# A helical minibinder against ribosomal silencing factor RsfS

A surface that mixes aromatic and aliphatic side chains with charges and exposed backbone poses an awkward problem: a binder must cover the greasy parts while compensating the polar groups it takes out of water. This site on the bacterial ribosomal silencing factor RsfS was such a surface.

Target sequence: MTSRSRGGGGTRGGAGRPAKRAVVPARAALRLVTEALLDRKAVEPLVLDLRELSAATDYFVIVSGTSDAHVRGMAEHLMTALAPHGIAPHHVEGLTQGRWVLLDYVDFVVHVFHPELRAFYQLERLWGDAPVLAGDTRDGGPS

Starting 93-residue minibinder: HLTELERFEAEYERLYRLYERAEERGDVELIEILYDEAMDLLKRFAEYERERKRRGDPISEEETRRMRELLTAILVLIYKLAYIINEAERRRR

Predicted complex (target, then binder):
């Protein structure tokens, strides 16, 4: 009398990652992220759009600092700036060392590099085919 | 037979165990080899993700979670290897 009345139904959606976030959409969160990093003088910010390339995450945000203390300070500031919006990282790696800080926010991953390590690892080259979102860091307004 | 994702997970685990042994012994030459292998693993996994996206096949919530966990694990392993290599090069100077 072996059953087999299950396995059919499921709360299975086809969406691998939660595509919708009622609190803050990923693109709006990216604006908060870039503003926070630039407020702390992030160097060479780069936003890679991975939505057509990755099932794991939608965006990489890659920036450099100038020292391990600067890298730590930027990462800590970013977390503090996003918290009032209900945005907290799922995973944080490397914060104490300040050499390569990874902040996994699920829909996007932030990489904060010490400058020596960014040139050495060339992480962004693995996704060189990814669209780059405009560095909306400044509105190139009339000067 | 292992699925493609299970094969990537197994490769990660092998590299991680080798990394632990190399770190314990201070074997920087092995760390450099493992760094190249971990970067190659990341590259192949990224290509696997591209292939899954290009085909448009549904990816379950469980697979998505495993793929995200694996991506993060590989990046963390690369970070650990690269840190050791970078420190060794700084001391050589």
């Amino acid at each position: 009398m072996t059953s087999r009345s299950r396995g059919g139904g499921g709360t299975r959606g086809g969406a691998g990652r939660p595509a919708k976030r009622a609190v803050v959409p990923a693109r709006a969160a990216l604006r908060l992220v870039t503003e926070a990093l630039l407020d702390r003088k992030a160097v060479e910010p780069l936003v890679l759009d991975l939505r057509e390339l990755s099932a794991a995450t939608d965006y990489f945000v890659i920036v450099s600092g100038t020292s391990d203390a600067h890298v730590r300070g930027m990462a800590e500031h970013l977390m503090t700036a996003l918290a009032p919006h209900g945005i907290a990282p799922h995973h944080v790696e490397g914060l104490t060392q300040g050499r390569w800080v990874l902040l996994d926010y699920v829909d996007f991953v932030v990489h904060v590099f010490h400058p020596e390590l960014r040139a050495f690892y060339q992480l962004e080259r693995l996704w060189g085919d990814a669209p780059v979102l405009a560095g909306d860091t400044r509105d190139g307004g009339p000067s | 037979h292992l699925t493609e994702l299970e094969r990537f997970e197994a490769e990660y685990e092998r590299l991680y165990r080798l990394y632990e042994r190399a770190e314990e012994r201070g074997d920087v030459e092995l760390i450099e080899i493992l760094y190249d292998e971990a970067m190659d693993l990341l590259k192949r996994f990224a290509e696997y993700e591209r292939e899954r996206k290009r085909r448009g096949d549904p990816i379950s919530e469980e697979e998505t979670r495993r793929m995200r966990e694996l991506l993060t694990a590989i990046l963390v392993l690369i970070y650990k290897l690269a840190y050791i290599i970078n420190e060794a090069e700084r001391r050589r100077r």

Every structure and binding effect described here was a computational prediction, with nothing measured. Each round made one or two swaps in the binder and was compared with the reference, the best design up to that point.

## The loop around target Ser54

Round 1 made Lys53Asn/Lys80Asn. Binder Lys53, on helix 2, hydrogen-bonded to the backbone of target Arg51 and lay against Glu52 and Ser54; binder Lys80, on helix 3, grazed target Glu93. With these swaps, predicted affinity fell. Asn53 only skimmed the target loop and Asn80 had no lasting partner. Lost reach was a plausible cause, though either swap could have contributed.

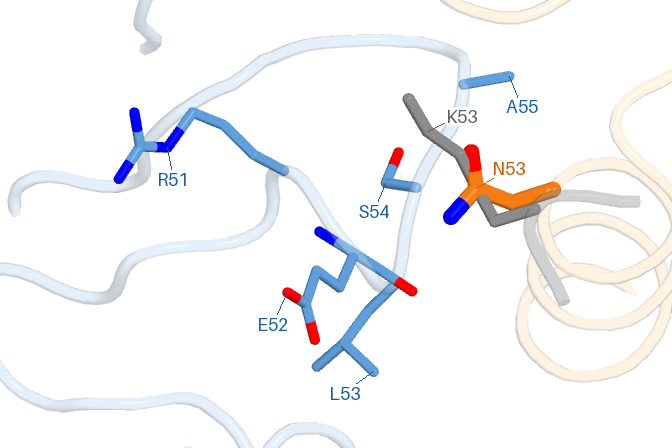
Lys53Asn beside target residues Arg51 to Ala55, with the old side chain gray, the new one orange and the target's residues blue. The close-ups each come from a single predicted structure, whose polar contacts are dashed; a bond that most other predictions lack is treated as absent in the text.

Round 2 made Glu49Tyr/Arg68Trp. Binder Glu49 hydrogen-bonded to target Ser54 and the backbone of Ala55 and Ala56. Binder Arg68, on helix 3, rested on target Ala56 and Val106 and formed a salt bridge with Asp104. The computed verdict was greatly reduced binding. The binder could no longer be placed reliably, so crowding by the two rings was only a guess.

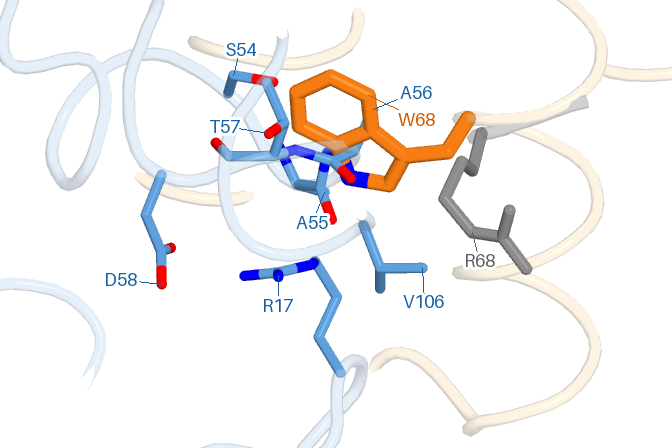
Arg68Trp, overlaid on the earlier design's pose, with target Arg17, Ser54 to Asp58 and Val106.

Round 3 tried Lys53Gly alone, removing the side chain that reached target Arg51, Glu52 and Ser54. This variant's predicted binding was weaker than the reference's. Glycine kept no persistent contact, which, as with asparagine, suggested that length mattered here. It may also have destabilized the helix.

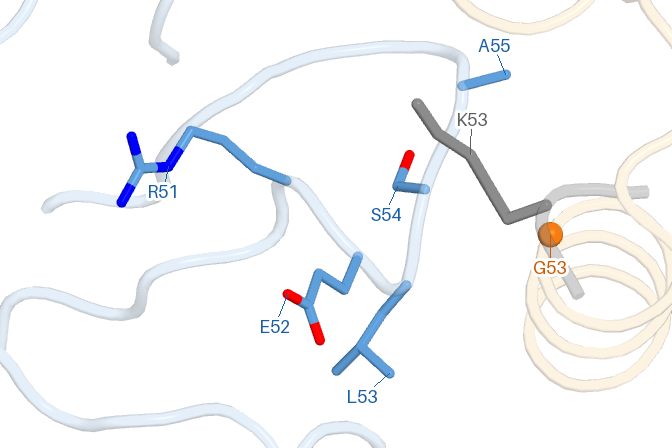
Lys53Gly beside target residues Arg51 to Ala55.

Round 4 made Arg50Val/Arg68Ile. Binder Arg50, on helix 2, lay against target Leu53, sharing a main-chain hydrogen bond, and also bonded to the Leu126 backbone and paired with Asp129. Binder Arg68 met target Ala56, Val106 and Asp104. The model suggested that binding loosened greatly. No trustworthy arrangement emerged, but neither short, uncharged replacement could have kept a salt bridge.

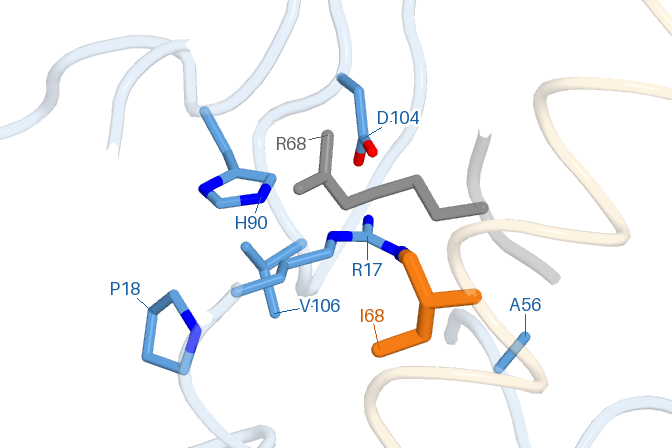
Arg68Ile with target residues including Ala56, His90, Asp104 and Val106.

## Near target Phe120, and binder helix 1

Round 5 made Tyr35Trp on helix 2, where the tyrosine just brushed target Phe120. With this swap, predicted affinity stayed about where it was. The indole found no regular partner, and binder Arg68 lost its salt bridge to target Asp104 at no evident cost.

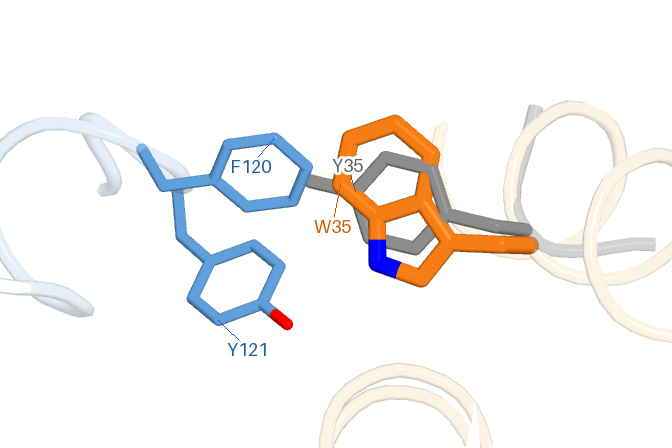
Tyr35Trp near target Phe120 and Tyr121.

Round 6 made Thr3Ser on helix 1, which had no sustained contact with the target at this position. The predicted verdict was essentially unchanged binding. Serine was equally uninvolved, although the salt bridge from binder Arg90 to target Glu116 disappeared.

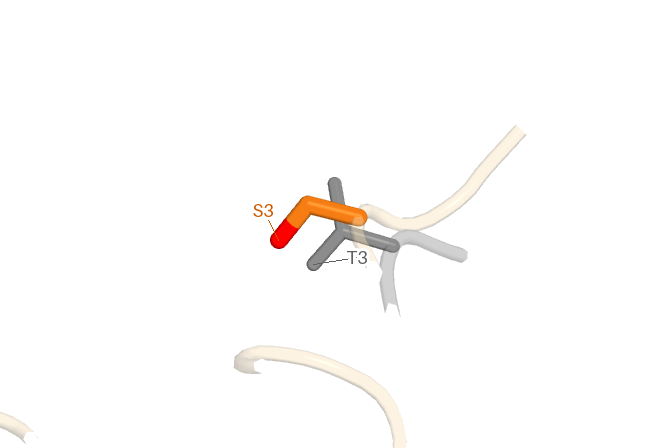
Thr3Ser, with no target residue near enough to draw.

## Helix 2 between the target loops

Round 7 made Glu49Trp/Arg50Lys, changing the hydrogen-bond partner of target Ser54 to Ala56 and the link between target Leu53, Leu126 and Asp129. This variant was predicted to bind more weakly than the reference. Trp49 lay on target Ser54 and Ala56 without hydrogen bonds. Lys50 kept target Leu126 and Asp129 and touched Trp127, but released Leu53. A poorer grip on the Leu53 loop may have been responsible.

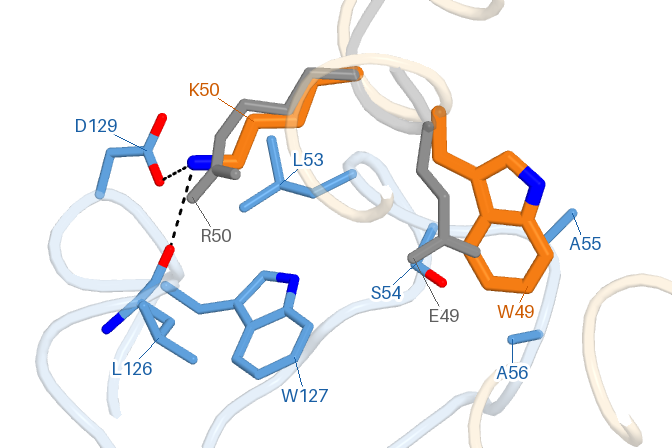
Glu49Trp/Arg50Lys with target Leu53 to Ala56, Leu126, Trp127 and Asp129.

Round 8 made Tyr35Ile, replacing the ring that glanced off target Phe120. The modeled complex suggested no real change in binding. Ile35 settled against target Tyr121, and binder Leu75 and Tyr79 gained contacts, while binder Arg90 lost target Glu116. These changes may have been minor or offsetting.

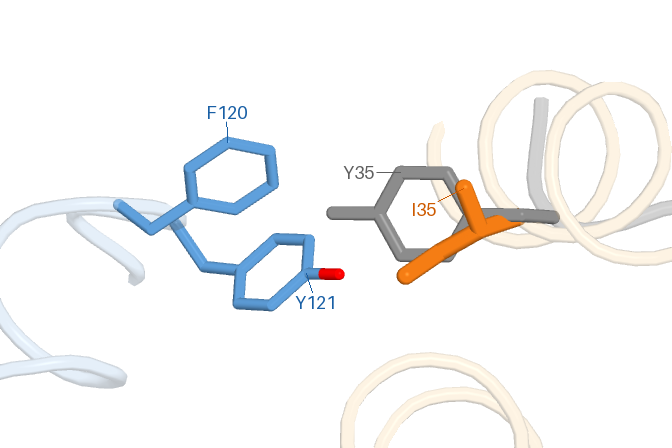
Tyr35Ile near target Phe120 and Tyr121.

Round 9 tried Glu49Leu alone, at the residue hydrogen-bonded to target Ser54, Ala55 and Ala56. With leucine, predicted affinity held roughly level. The hydrogen bonds went, and both Leu49 and binder Met67 leaned on target Ala56. Perhaps those bonds had only just repaid the cost of dehydrating a carboxylate.

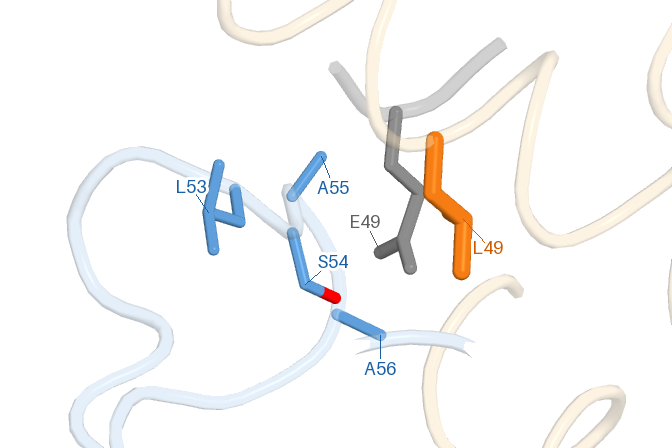
Glu49Leu beside target residues Leu53 to Ala56.

Round 10 tried Arg50Leu, at the neighbor spanning target Leu53, Leu126 and Asp129. The computed verdict was reduced binding. Leucine still touched target Leu53 but made none of the polar interactions, suggesting that arginine's reach and charged tip were useful. The starting design remained the reference.

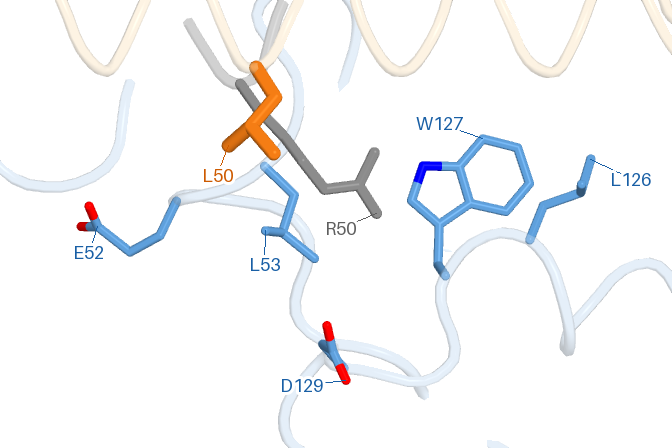
Arg50Leu with target Glu52, Leu53, Leu126, Trp127 and Asp129.

## The target sheet and the Leu126 patch

Round 11 made Thr72Ile on helix 3, where threonine sat against the target strand residue His91. This variant's predicted binding was far stronger, and it became the reference. Ile72 lay against target Asp104, also in a strand. Isoleucine keeps threonine's branching but replaces its hydroxyl with hydrocarbon, so it may have fitted the sheet more closely, shed water more cheaply and favored the helix. The contact alone did not explain so large a gain.

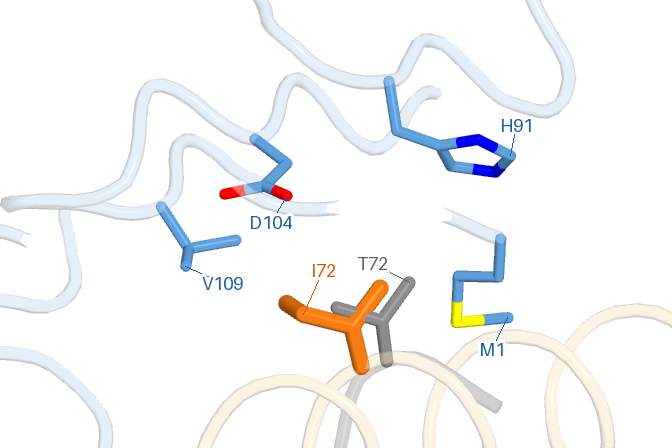
Thr72Ile with target Met1, His91, Asp104 and Val109.

Round 12 added Leu42Phe/Lys53Trp. Binder Leu42, on helix 2, nestled against target Leu126 and Trp127, while binder Lys53 ran along target Arg51 to Ser54. The model suggested much looser binding. The binder shifted, Phe42 retained only target Trp127, and Trp53 moved to target Gly16 and Arg17. Binder Ala46, Glu49 and Arg50 also lost interactions, as though one or both rings were too bulky for the original fit.

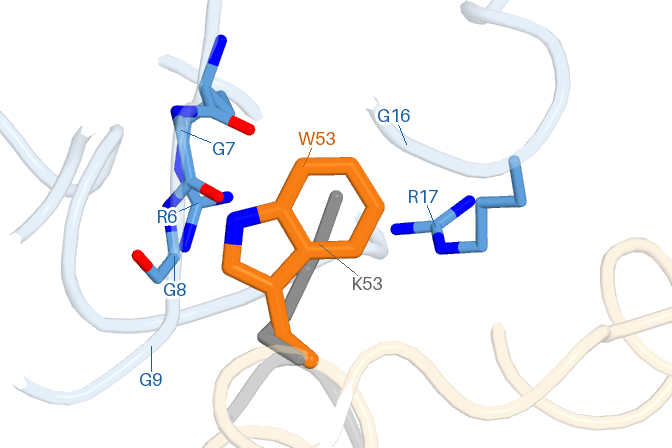
Lys53Trp, with the old binder overlaid on the new pose, near target Arg6 to Gly9, Gly16 and Arg17.

## Around target Arg99 and Trp100

Round 13 made Thr64Ala/Asn86Glu on helix 3. Thr64 lightly touched target Ala55; Asn86 hydrogen-bonded to target Arg99 and rested on Leu117. With this pair, predicted affinity hardly moved. Ala64 remained marginal. Glu86 formed a salt bridge with target Arg99 but approached Glu116, so repulsion may have canceled the attraction.

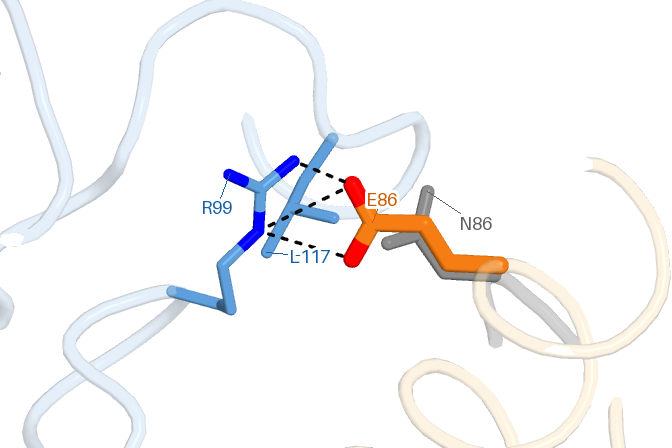
Asn86Glu with target Arg99 and Leu117.

Round 14 made Tyr79Leu/Asn86Asp. Tyr79, also on helix 3, lay against target Trp100, and Asn86 met target Arg99 and Leu117. The predicted verdict was improved binding, and both swaps joined Ile72 in the reference. Leu79 contacted target Glu93 and Trp100, and binder Ala82 now reached that tryptophan too. Asp86 paired with target Arg99 near Glu116, much as glutamate had. The smaller leucine may have let the helix sit closer, but neither swap was tested alone.

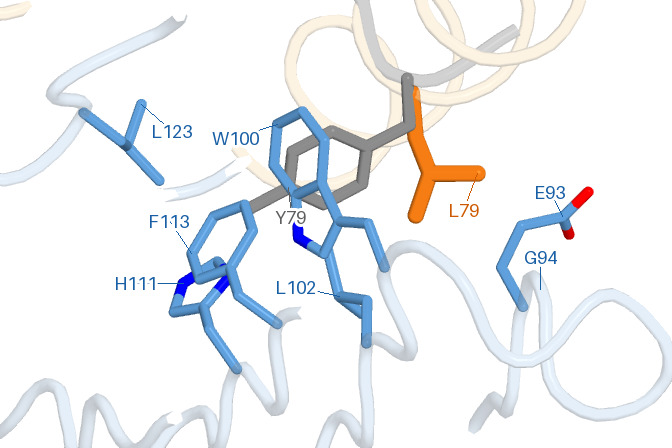
Tyr79Leu with target residues including Glu93, Trp100, Leu102 and Leu123.

Round 15 made Arg50Tyr/Ala82Tyr. Arg50 linked target Leu53, Leu126 and Asp129, while Ala82 fitted against target Trp100 and Tyr121, with a backbone hydrogen bond to the latter. This variant was predicted to bind far more weakly than the reference. Tyr50 held only target Leu53, and Tyr82 traded alanine's partners for target Leu117. Both the lost salt bridge and crowding at binder position 82 were plausible causes.

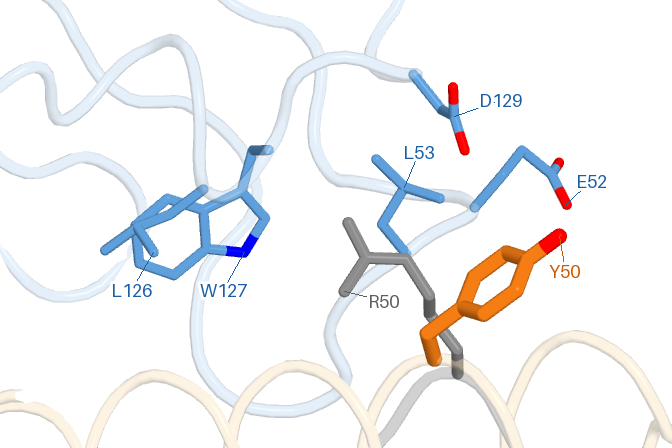
Arg50Tyr with target Glu52, Leu53, Leu126, Trp127 and Asp129.

## Along helix 2 and beside target Glu93

Round 16 made Ile33Arg, at a helix 2 position with no regular target partner. The modeled complex suggested that binding was about the same. Arginine did not engage the target either, which probably explained why the added charge mattered so little.

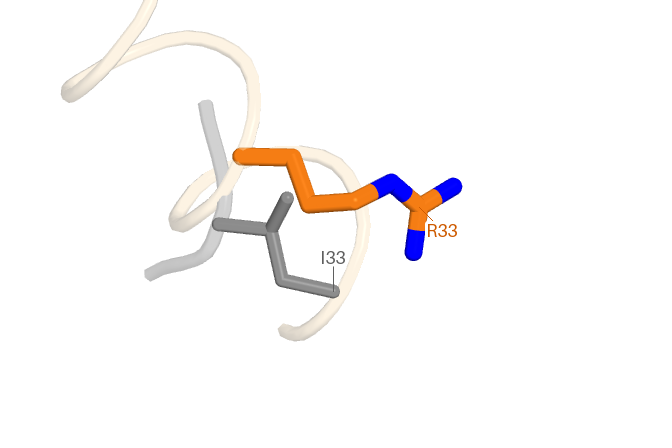
Ile33Arg, with no target residue within drawing range.

Round 17 made Glu49Asp/Lys80His. Glu49 hydrogen-bonded to target Ser54, Ala55 and Ala56, and Lys80 by now formed a salt bridge with target Glu93. With these swaps, predicted affinity stayed close to the reference's. Asp49 kept target Ser54 and Ala55, and His80 hydrogen-bonded to target Glu93. Similar polar contacts seemed to suffice, despite some rearrangement elsewhere.

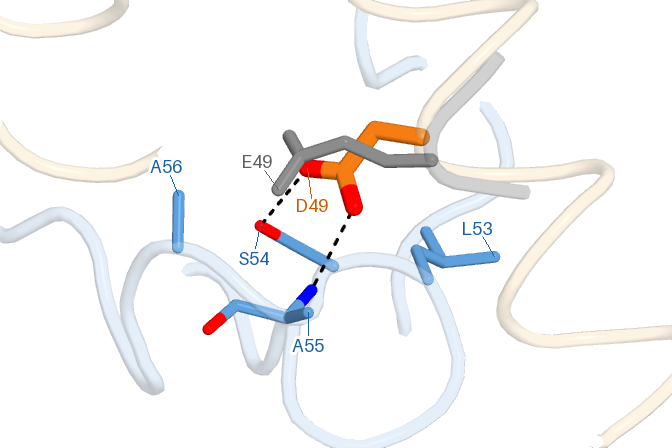
Glu49Asp beside target residues Leu53 to Ala56.

Round 18 made Ala38Ser on helix 2, where alanine made no lasting target contact. The computed verdict was little change in binding. Serine also stayed out of the interface. Binder Leu71 gained target Phe60 and binder Arg68 lost a hydrogen bond to the target Val106 backbone, with no apparent net effect.

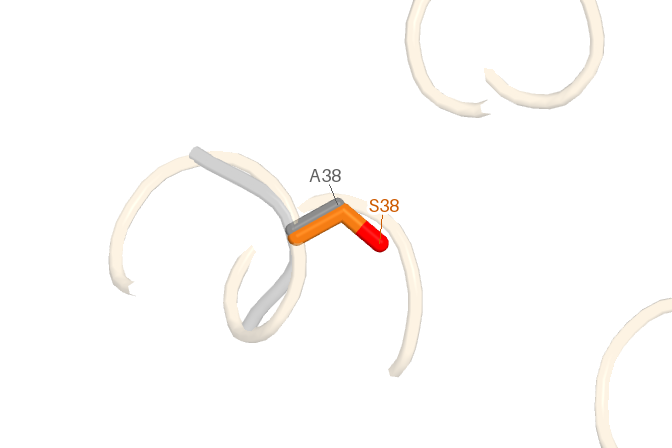
Ala38Ser, with no target residue close enough to show.

Round 19 made Leu79Gln, where leucine rested on target Glu93 and Trp100. This variant's predicted binding was weaker than the reference's. Glutamine kept both partners and added a hydrogen bond to the target Trp100 backbone, but binder Ala82 lost touch with that residue. The new bond probably failed to repay the looser packing and partial burial of an amide.

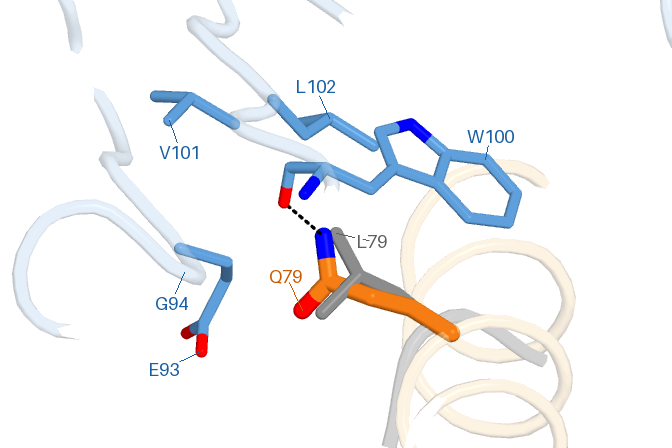
Leu79Gln with target Glu93, Gly94 and Trp100 to Leu102.

## The whole interface

The best design came from round 14 and carried Thr72Ile/Tyr79Leu/Asn86Asp. It was predicted to bind far better than the start, with a confidently modeled interface.

Final sequence: HLTELERFEAEYERLYRLYERAEERGDVELIEILYDEAMDLLKRFAEYERERKRRGDPISEEETRRMRELLIAILVLILKLAYIIDEAERRRR

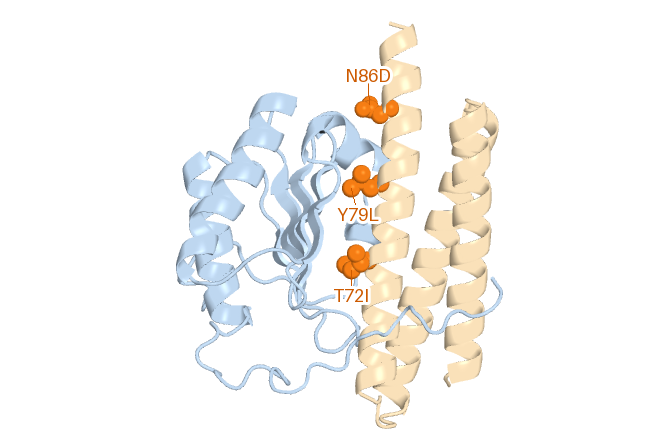
The final complex, with the target pale blue, the binder pale orange and the side chains that differ from the start as orange spheres.

The predictions favored a largely aliphatic face on binder helix 3, laid across the target sheet. Ile72 was the clearest single gain. Binder Leu75 covered target Leu102, His111 and Leu123, while binder Ile78, Leu79 and the small Ala82 gathered around target Trp100. Leucine was preferred to glutamine at 79, whereas the separate value of Asp86, opposite target Arg99, remained unsettled.

On helix 2, the predictions favored long, basic side chains: Arg50 to bridge target Leu53 and Asp129, and Lys53 to reach the target Arg51 backbone. Binder Leu42 and Ala46 covered the patch formed by target Leu126 and Trp127. Binder position 49 tolerated leucine or aspartate, and positions 3, 33, 35 and 38 were indifferent to the swaps tried.

The predictions argued against shortening binder residues 50 or 53. They also disfavored replacing binder Arg68 or putting aromatic rings at 42, 49, 50, 53 or 82, although that evidence came entirely from paired swaps.